Client: The target is an ArsR family transcriptional regulator from Pseudomonadota: MNAHTTPDPILDTDAAAAVLAELGNGTRLTIFRLLVHAGPEGLAVGDIQSRLGIPWSTLSHHISRLVRVGLLEQVRDGRTLLCRPRHDTLNAVMGWLTEECNLPFVAEAHAGNGGAWRGQVPPPAE

The starting minibinder is: SRREAEEAFARFKRTVRRRLREVLRVIEERGDDDDDDTVGIIARLVAQFLEENQEDFFRKYFSSQ

Co-folded model of the target and the binder:
């Protein structure tokens, strides 16, 4: 059983809305973009917090919302908690939006390197 | 032809925007607690996605002709 590698199918407007709504927040979008820039291994939650400079309780809230809709997963590596983006979730939503057009879902969005989803992020700490 | 591809892409964009409008209505009805413009942010993201997909769309359109 692959517990966290297969997204729930996007079946209707409500399902698509639930996922997209979470990216409609400046902080959550920045978190997602930081993870896209970091690559498939993601970032430790402490590194995300350092880059954003926000309270732990605020970051924890936003991370939990992203996990709840499947846009982010947390993976423990020893004593470190890593956050990784779930590109398959975003690709499923965008696939649903384009389904009636009978057009292929864009593969670059799947890799997480597409411009809209990659965007700009705060520079790394010096 | 190029005009036909541009018209097909315009129809593609209208279809995506129609579904997006329905999604945004649901999101607005949720009443999120955040201070941000949730609807505006999402609309801009999808608009960027559509712009980035134009070249890929034309490539696939012309391959199918």
């Amino acid at each position: 059983m692959n517990a966290h590698t297969t997204p729930d199918p996007i079946l209707d407007t409500d399902a698509a809305a639930a996922v997209l709504a979470e990216l409609g927040n400046g902080t959550r979008l920045t978190i997602f973009r930081l993870l896209v820039h970091a690559g498939p291994e993601g970032l430790a939650v402490g590194d995300i917090q350092s880059r954003l400079g926000i309270p732990w309780s605020t970051l924890s809230h936003h991370i939990s919302r992203l996990v709840r809709v499947g846009l982010l997963e947390q993976v423990r590596d020893g004593r470190t908690l890593l956050c990784r983006p779930r590109h398959d979730t975003l690709n499923a939503v965008m696939g649903w939006l384009t389904e009636e057009c009978n057009l292929p879902f864009v593969a670059e969005a799947h890799a997480g390197n597409g411009g809209a989803w990659r965007g700009q992020v705060p520079p790394p700490a010096e | 032809s190029r005009r036909e591809a541009e018209e097909a892409f315009a129809r593609f964009k209208r279809t995506v925007r129609r579904r997006l409008r329905e999604v945004l209505r649901v999101i607005e009805e949720r009443g999120d607690d955040d201070d941000d413009d949730t609807v505006g942010i999402i609309a801009r993201l999808v608009a960027q996605f559509l712009e980035e997909n134009q070249e890929d769309f034309f490539r696939k359109y012309f391959s199918s002709q």

Consultant: Every structure and change in binding here is predicted, not measured.

Client: The first step mutates the binder: D to H at position 36 and Q to D at position 48. D36 hydrogen-bonds to target N25 and G26; Q48 touches target A116.

Consultant: Predicted affinity hardly changes, so the start remains the incumbent. H36 lets go and D48 only grazes A116, but binder D35 takes over N25 and G26, perhaps compensating.

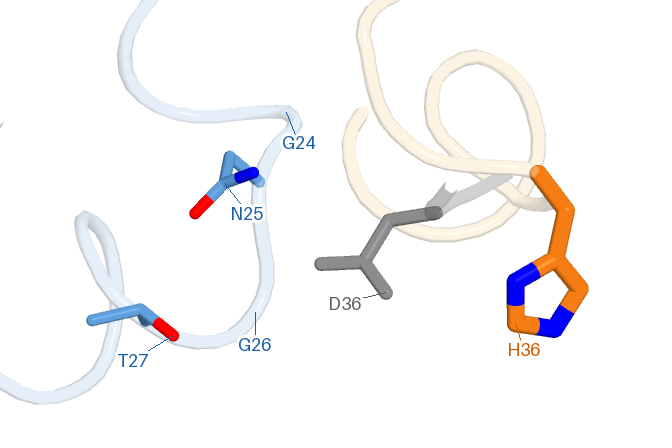
D to H at position 36 (old gray, new orange), near target N25 and G26 (blue). Throughout, dashed lines are the polar contacts of just the one model drawn; the discussion ignores those that don't recur across predictions.

Client: What about T to A at position 15 and F to Y at position 49? T15 touches target C101; F49 touches target M94 and V106.

Consultant: Predicted affinity increases, making this the incumbent. A15 meets target E100, while Y49 keeps M94. These contacts don't explain the gain, and neither mutation is isolated.

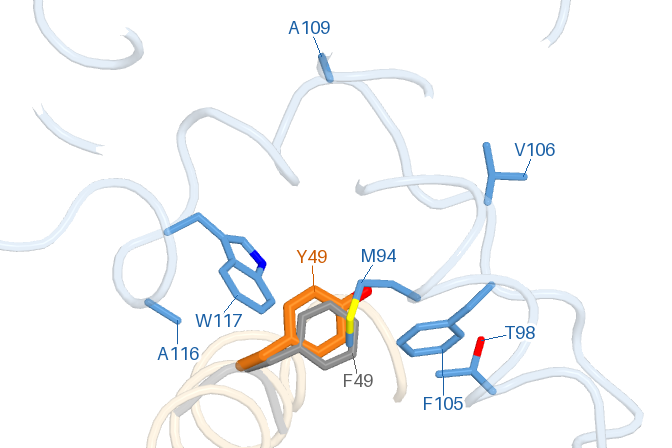
F to Y at position 49, near target M94 and V106.

Client: And R to P at position 18, D to S at position 37 and F to H at position 57? R18 and D37 graze target E100 and G24, respectively; F57 rests on target F105.

Consultant: It scores far below the incumbent, with no reliable placement. Proline may break the first helix.

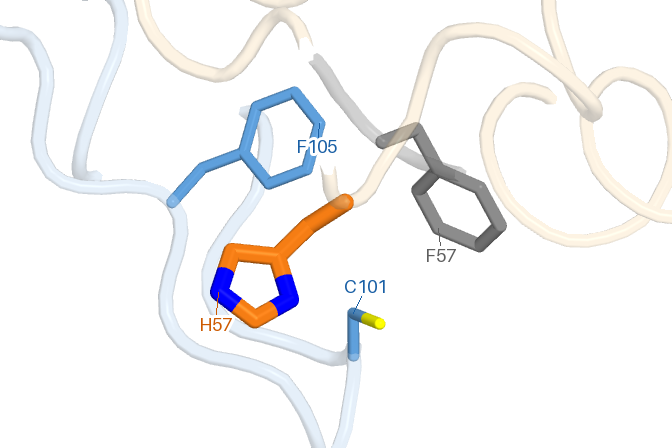
F to H at position 57, overlaid on the earlier pose near target C101 and F105.

Client: D to P at position 36 and L to I at position 45? D36 bonds to target N25 and G26; L45 touches target L29, A116 and W117.

Consultant: It scores about level, so the incumbent stays. P36 loses its contacts, while I45 meets target L23 and L29. Apparently D36 is dispensable.

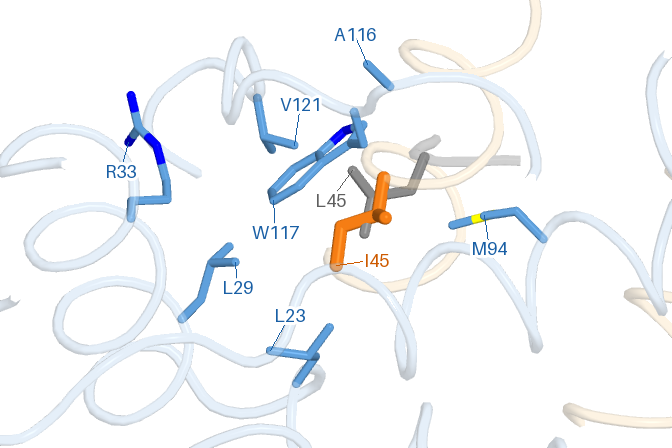
L to I at position 45, near target L23, L29 and W117.

Client: F to L at position 12, R to K at position 19 and E to D at position 52? F12 touches target T98, C101 and F105. R19 contacts target W96 and L97 and pairs with E99 and E100. E52 bonds to the target backbone at G115 and A116.

Consultant: This is predicted to strengthen binding and becomes the incumbent. L12 trades F105 for target L103 and V106. K19 retains a hydrogen bond to W96's backbone and the E99 salt bridge, D52 keeps A116, and binder V46 gains target L97. Smaller side chains may let the helices settle closer, though no single mutation can be credited.

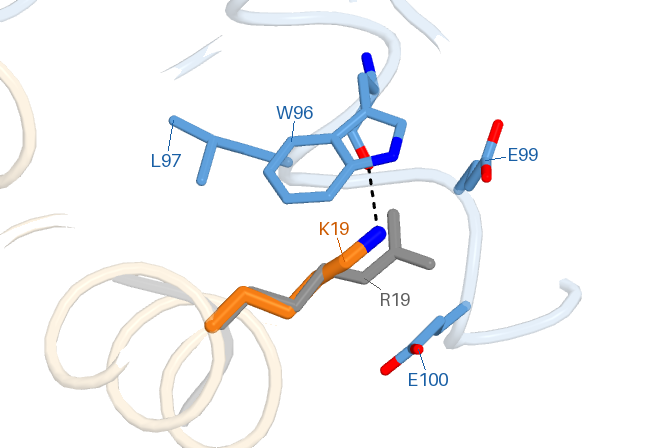
R to K at position 19, near target W96, E99 and E100.

Client: L to I at position 45, F to I at position 58 and K to R at position 60? L45 touches target L29 and W117, F58 nothing consistently, and K60 target P104 and F105.

Consultant: Predicted affinity is similar, and the incumbent stays. I45 adds target L23, I58 remains unengaged, and R60 merely brushes target A109. Gains may offset losses.

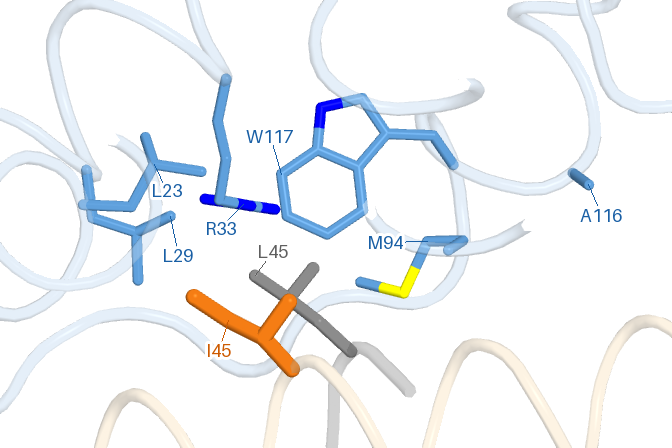
L to I at position 45, beside target L23, L29 and W117.

Client: K to A at position 19, Y to L at position 49 and F to M at position 57? K19 holds target W96 and E99. Y49 touches target M94 and W117 and bonds to V106's backbone; F57 touches target L103.

Consultant: By the model, it is far less likely to bind, and no dependable pose emerges. Losing lysine's charge and reach could contribute, as could removing two aromatic rings.

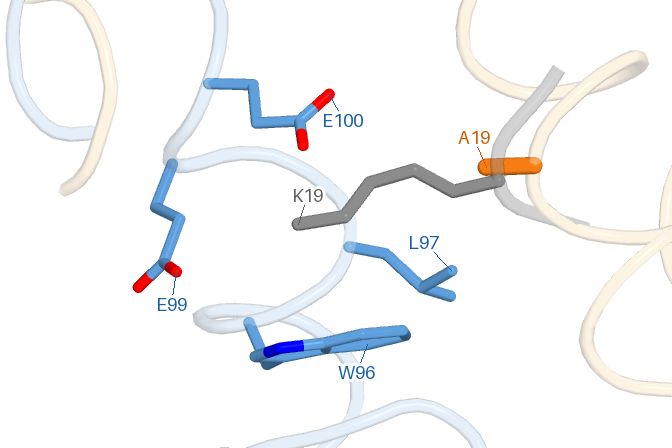
K to A at position 19, overlaid on the earlier pose near target W96 and E99.

Client: L to Y at position 12, Q to L at position 48 and D to N at position 52? L12 touches target T98, C101, L103 and V106; the others contact target A116.

Consultant: Predicted affinity decreases. The binder shifts, Y12 loses L103 and V106, and L48 and N52 disengage. Tyrosine may fit this greasy patch poorly, or losing A116 may matter.

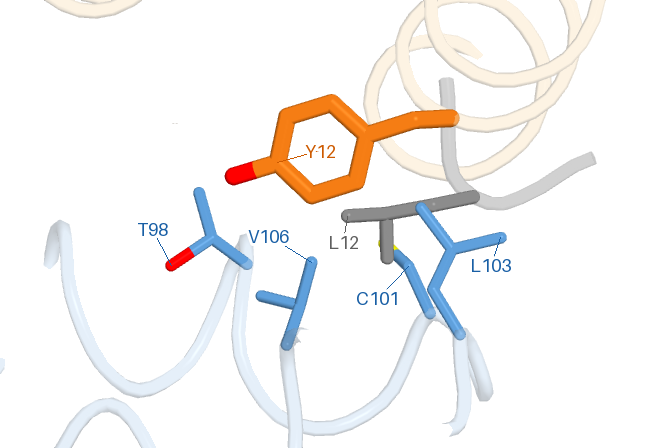
L to Y at position 12, near target T98, C101, L103 and V106.

Client: K to W at position 19, F to M at position 57 and Y to V at position 61? K19 pairs with target E99, F57 touches target L103, and Y61 skims target P104.

Consultant: This is predicted to weaken binding greatly. Its placement is uncertain; bulky, neutral tryptophan probably cannot replace lysine beside the target's glutamates.

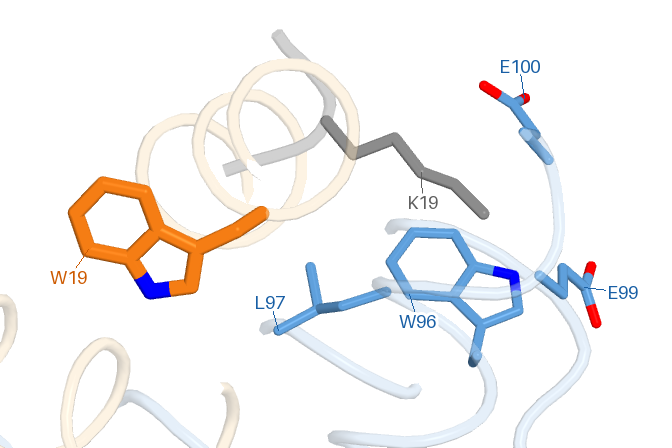
K to W at position 19, overlaid on the earlier pose near target E99 and E100.

Client: Q to R at position 48, Y to H at position 49 and F to M at position 57? On the target, Q48 touches A116, Y49 contacts M94, V106 and W117, and F57 meets L103.

Consultant: It is inferior by the score. R48 reaches target G119 and Q120, M57 moves to target F105, and H49 keeps only M94. Histidine may be too small and polar there.

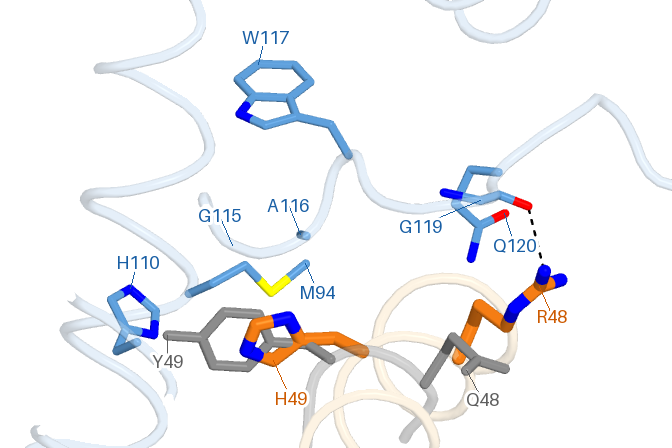
Y to H at position 49 and Q to R at position 48, near target M94, W117 and Q120.

Client: V to I at position 23, Y to F at position 49 and K to Q at position 60? V23 touches target T13, A16, A17 and W96; Y49 bonds to target V106; K60 touches target P104 and F105.

Consultant: It roughly ties, leaving the incumbent in place. I23 trades T13 for target L20. F49 keeps target M94 and W117, and Q60 now bonds to V106, suggesting tyrosine's hydroxyl is replaceable here.

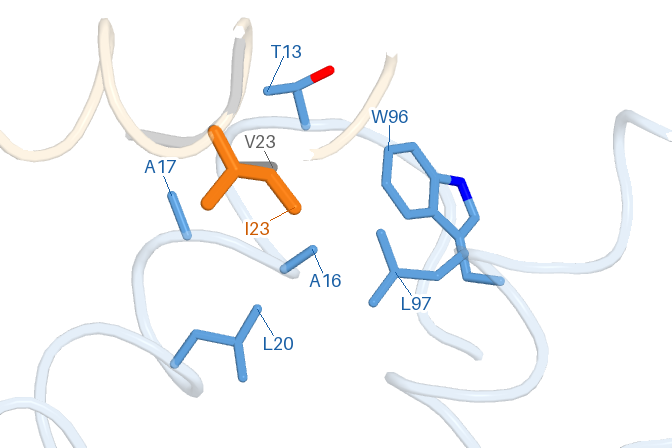
V to I at position 23, near target A16, L20 and W96.

Client: K to M at position 19, D to Q at position 34 and L to G at position 45? K19 pairs with target E99 and D34 with target R28 and R65; L45 touches target L29 and W117.

Consultant: Predicted affinity decreases sharply, without a trustworthy pose. Neutral replacements cannot form salt bridges, and glycine probably costs packing and helix stability.

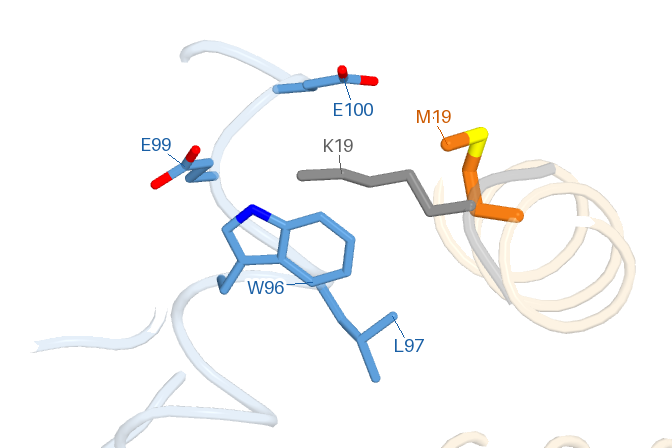
K to M at position 19, overlaid on the earlier pose near target W96 and E99.

Client: K to L at position 19 and D to W at position 34, replacing those same salt-bridging residues?

Consultant: It scores far below the incumbent and cannot be placed reliably. Binder L45 is intact, so one or both charged residues probably matter.

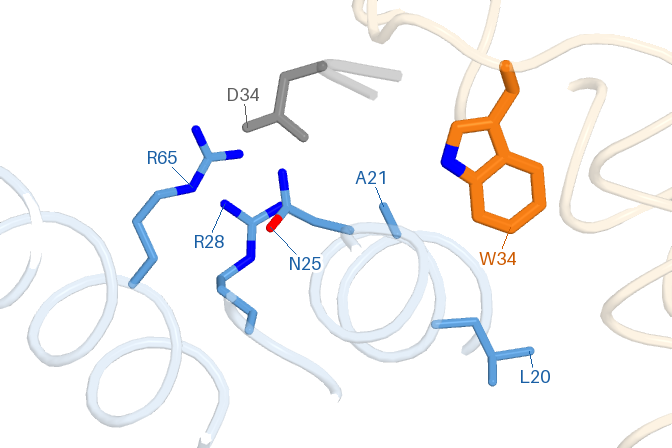
D to W at position 34, overlaid on the earlier pose near target R28 and R65.

Client: E to R at position 22 and D to L at position 35? E22 grazes target T13; D35 touches target N25 and bonds to G26's backbone.

Consultant: The model makes it less likely to bind. R22 pairs with target E100, but L35 disengages and binder D34 loses its N25 hydrogen bond. The loop's losses may outweigh the new bridge.

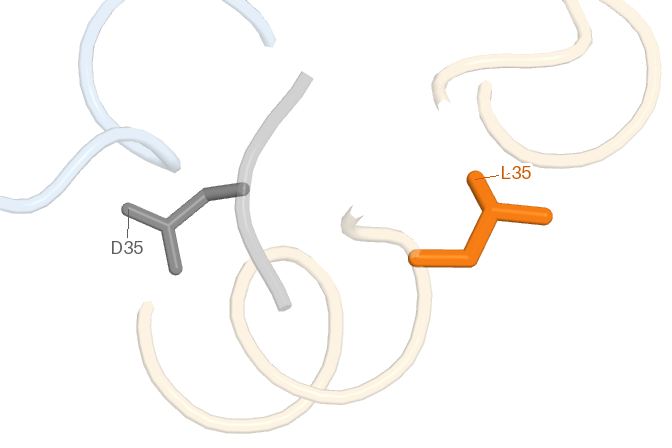
D to L at position 35, with the old binder overlaid on the new pose.

Client: D to S at position 35, I to T at position 42 and Y to D at position 61? On the target, D35 contacts N25 and G26, I42 touches L20 and G24, and Y61 skims P104.

Consultant: It is far inferior by the score. The binder shifts: S35 and T42 bond to the backbones of G24 and L20, respectively, D61 sits free, and binder L45 loses target W117. Polar threonine may be a poor substitute for hydrophobic packing.

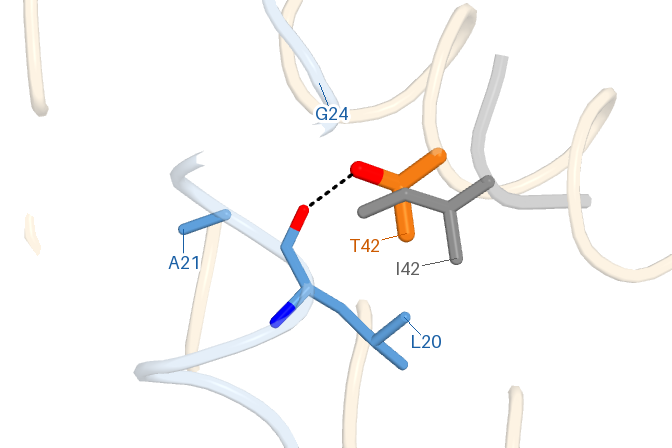
I to T at position 42, near target L20, A21 and G24.

Client: R to N at position 30 and K to R at position 60? R30 pairs with target D14; K60 touches target P104 and F105.

Consultant: Predicted affinity barely moves, and the incumbent stays. N30 loses the bridge and R60 keeps only P104, suggesting the D14 pairing is optional.

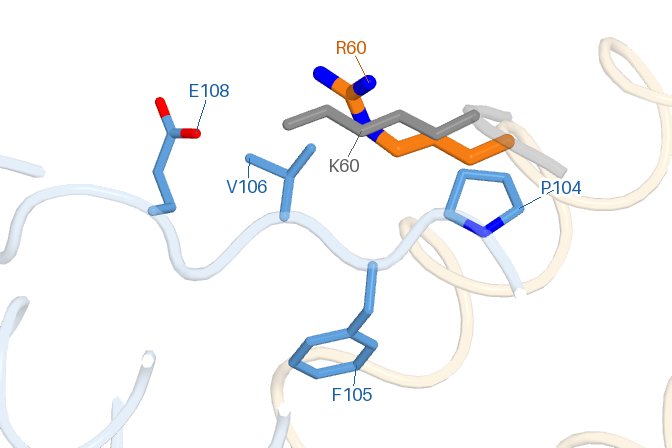
K to R at position 60, near target P104 and F105.

Client: Which design is best overall?

Consultant: By prediction, the one carrying L12, A15, K19, Y49 and D52 from the second and fifth steps: SRREAEEAFARLKRAVRRKLREVLRVIEERGDDDDDDTVGIIARLVAQYLEDNQEDFFRKYFSSQ

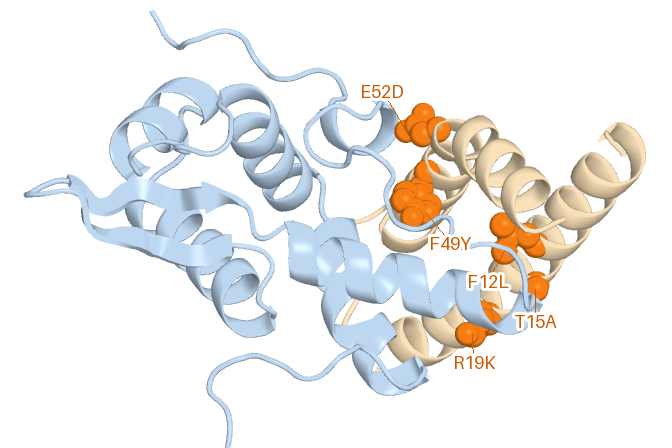
The final complex, with the target pale blue, the binder pale orange and mutated side chains as orange spheres.

Client: What does this target want from a binder?

Consultant: Mutations come in groups, so individual roles are inferred. The predictions favor hydrophobic binder residues at 12, 23, 42 and 45, and tyrosine or phenylalanine at 49 against target M94 and W117. They favor a long, positive side chain at 19 beside target E99, and loop aspartates at 34, facing target R28 and R65, and 35, facing target G26. Binder positions 30, 36 and 60 look tolerant. The predictions argue against neutralizing 19 or 34, making 42 polar, and putting proline or glycine within the helices.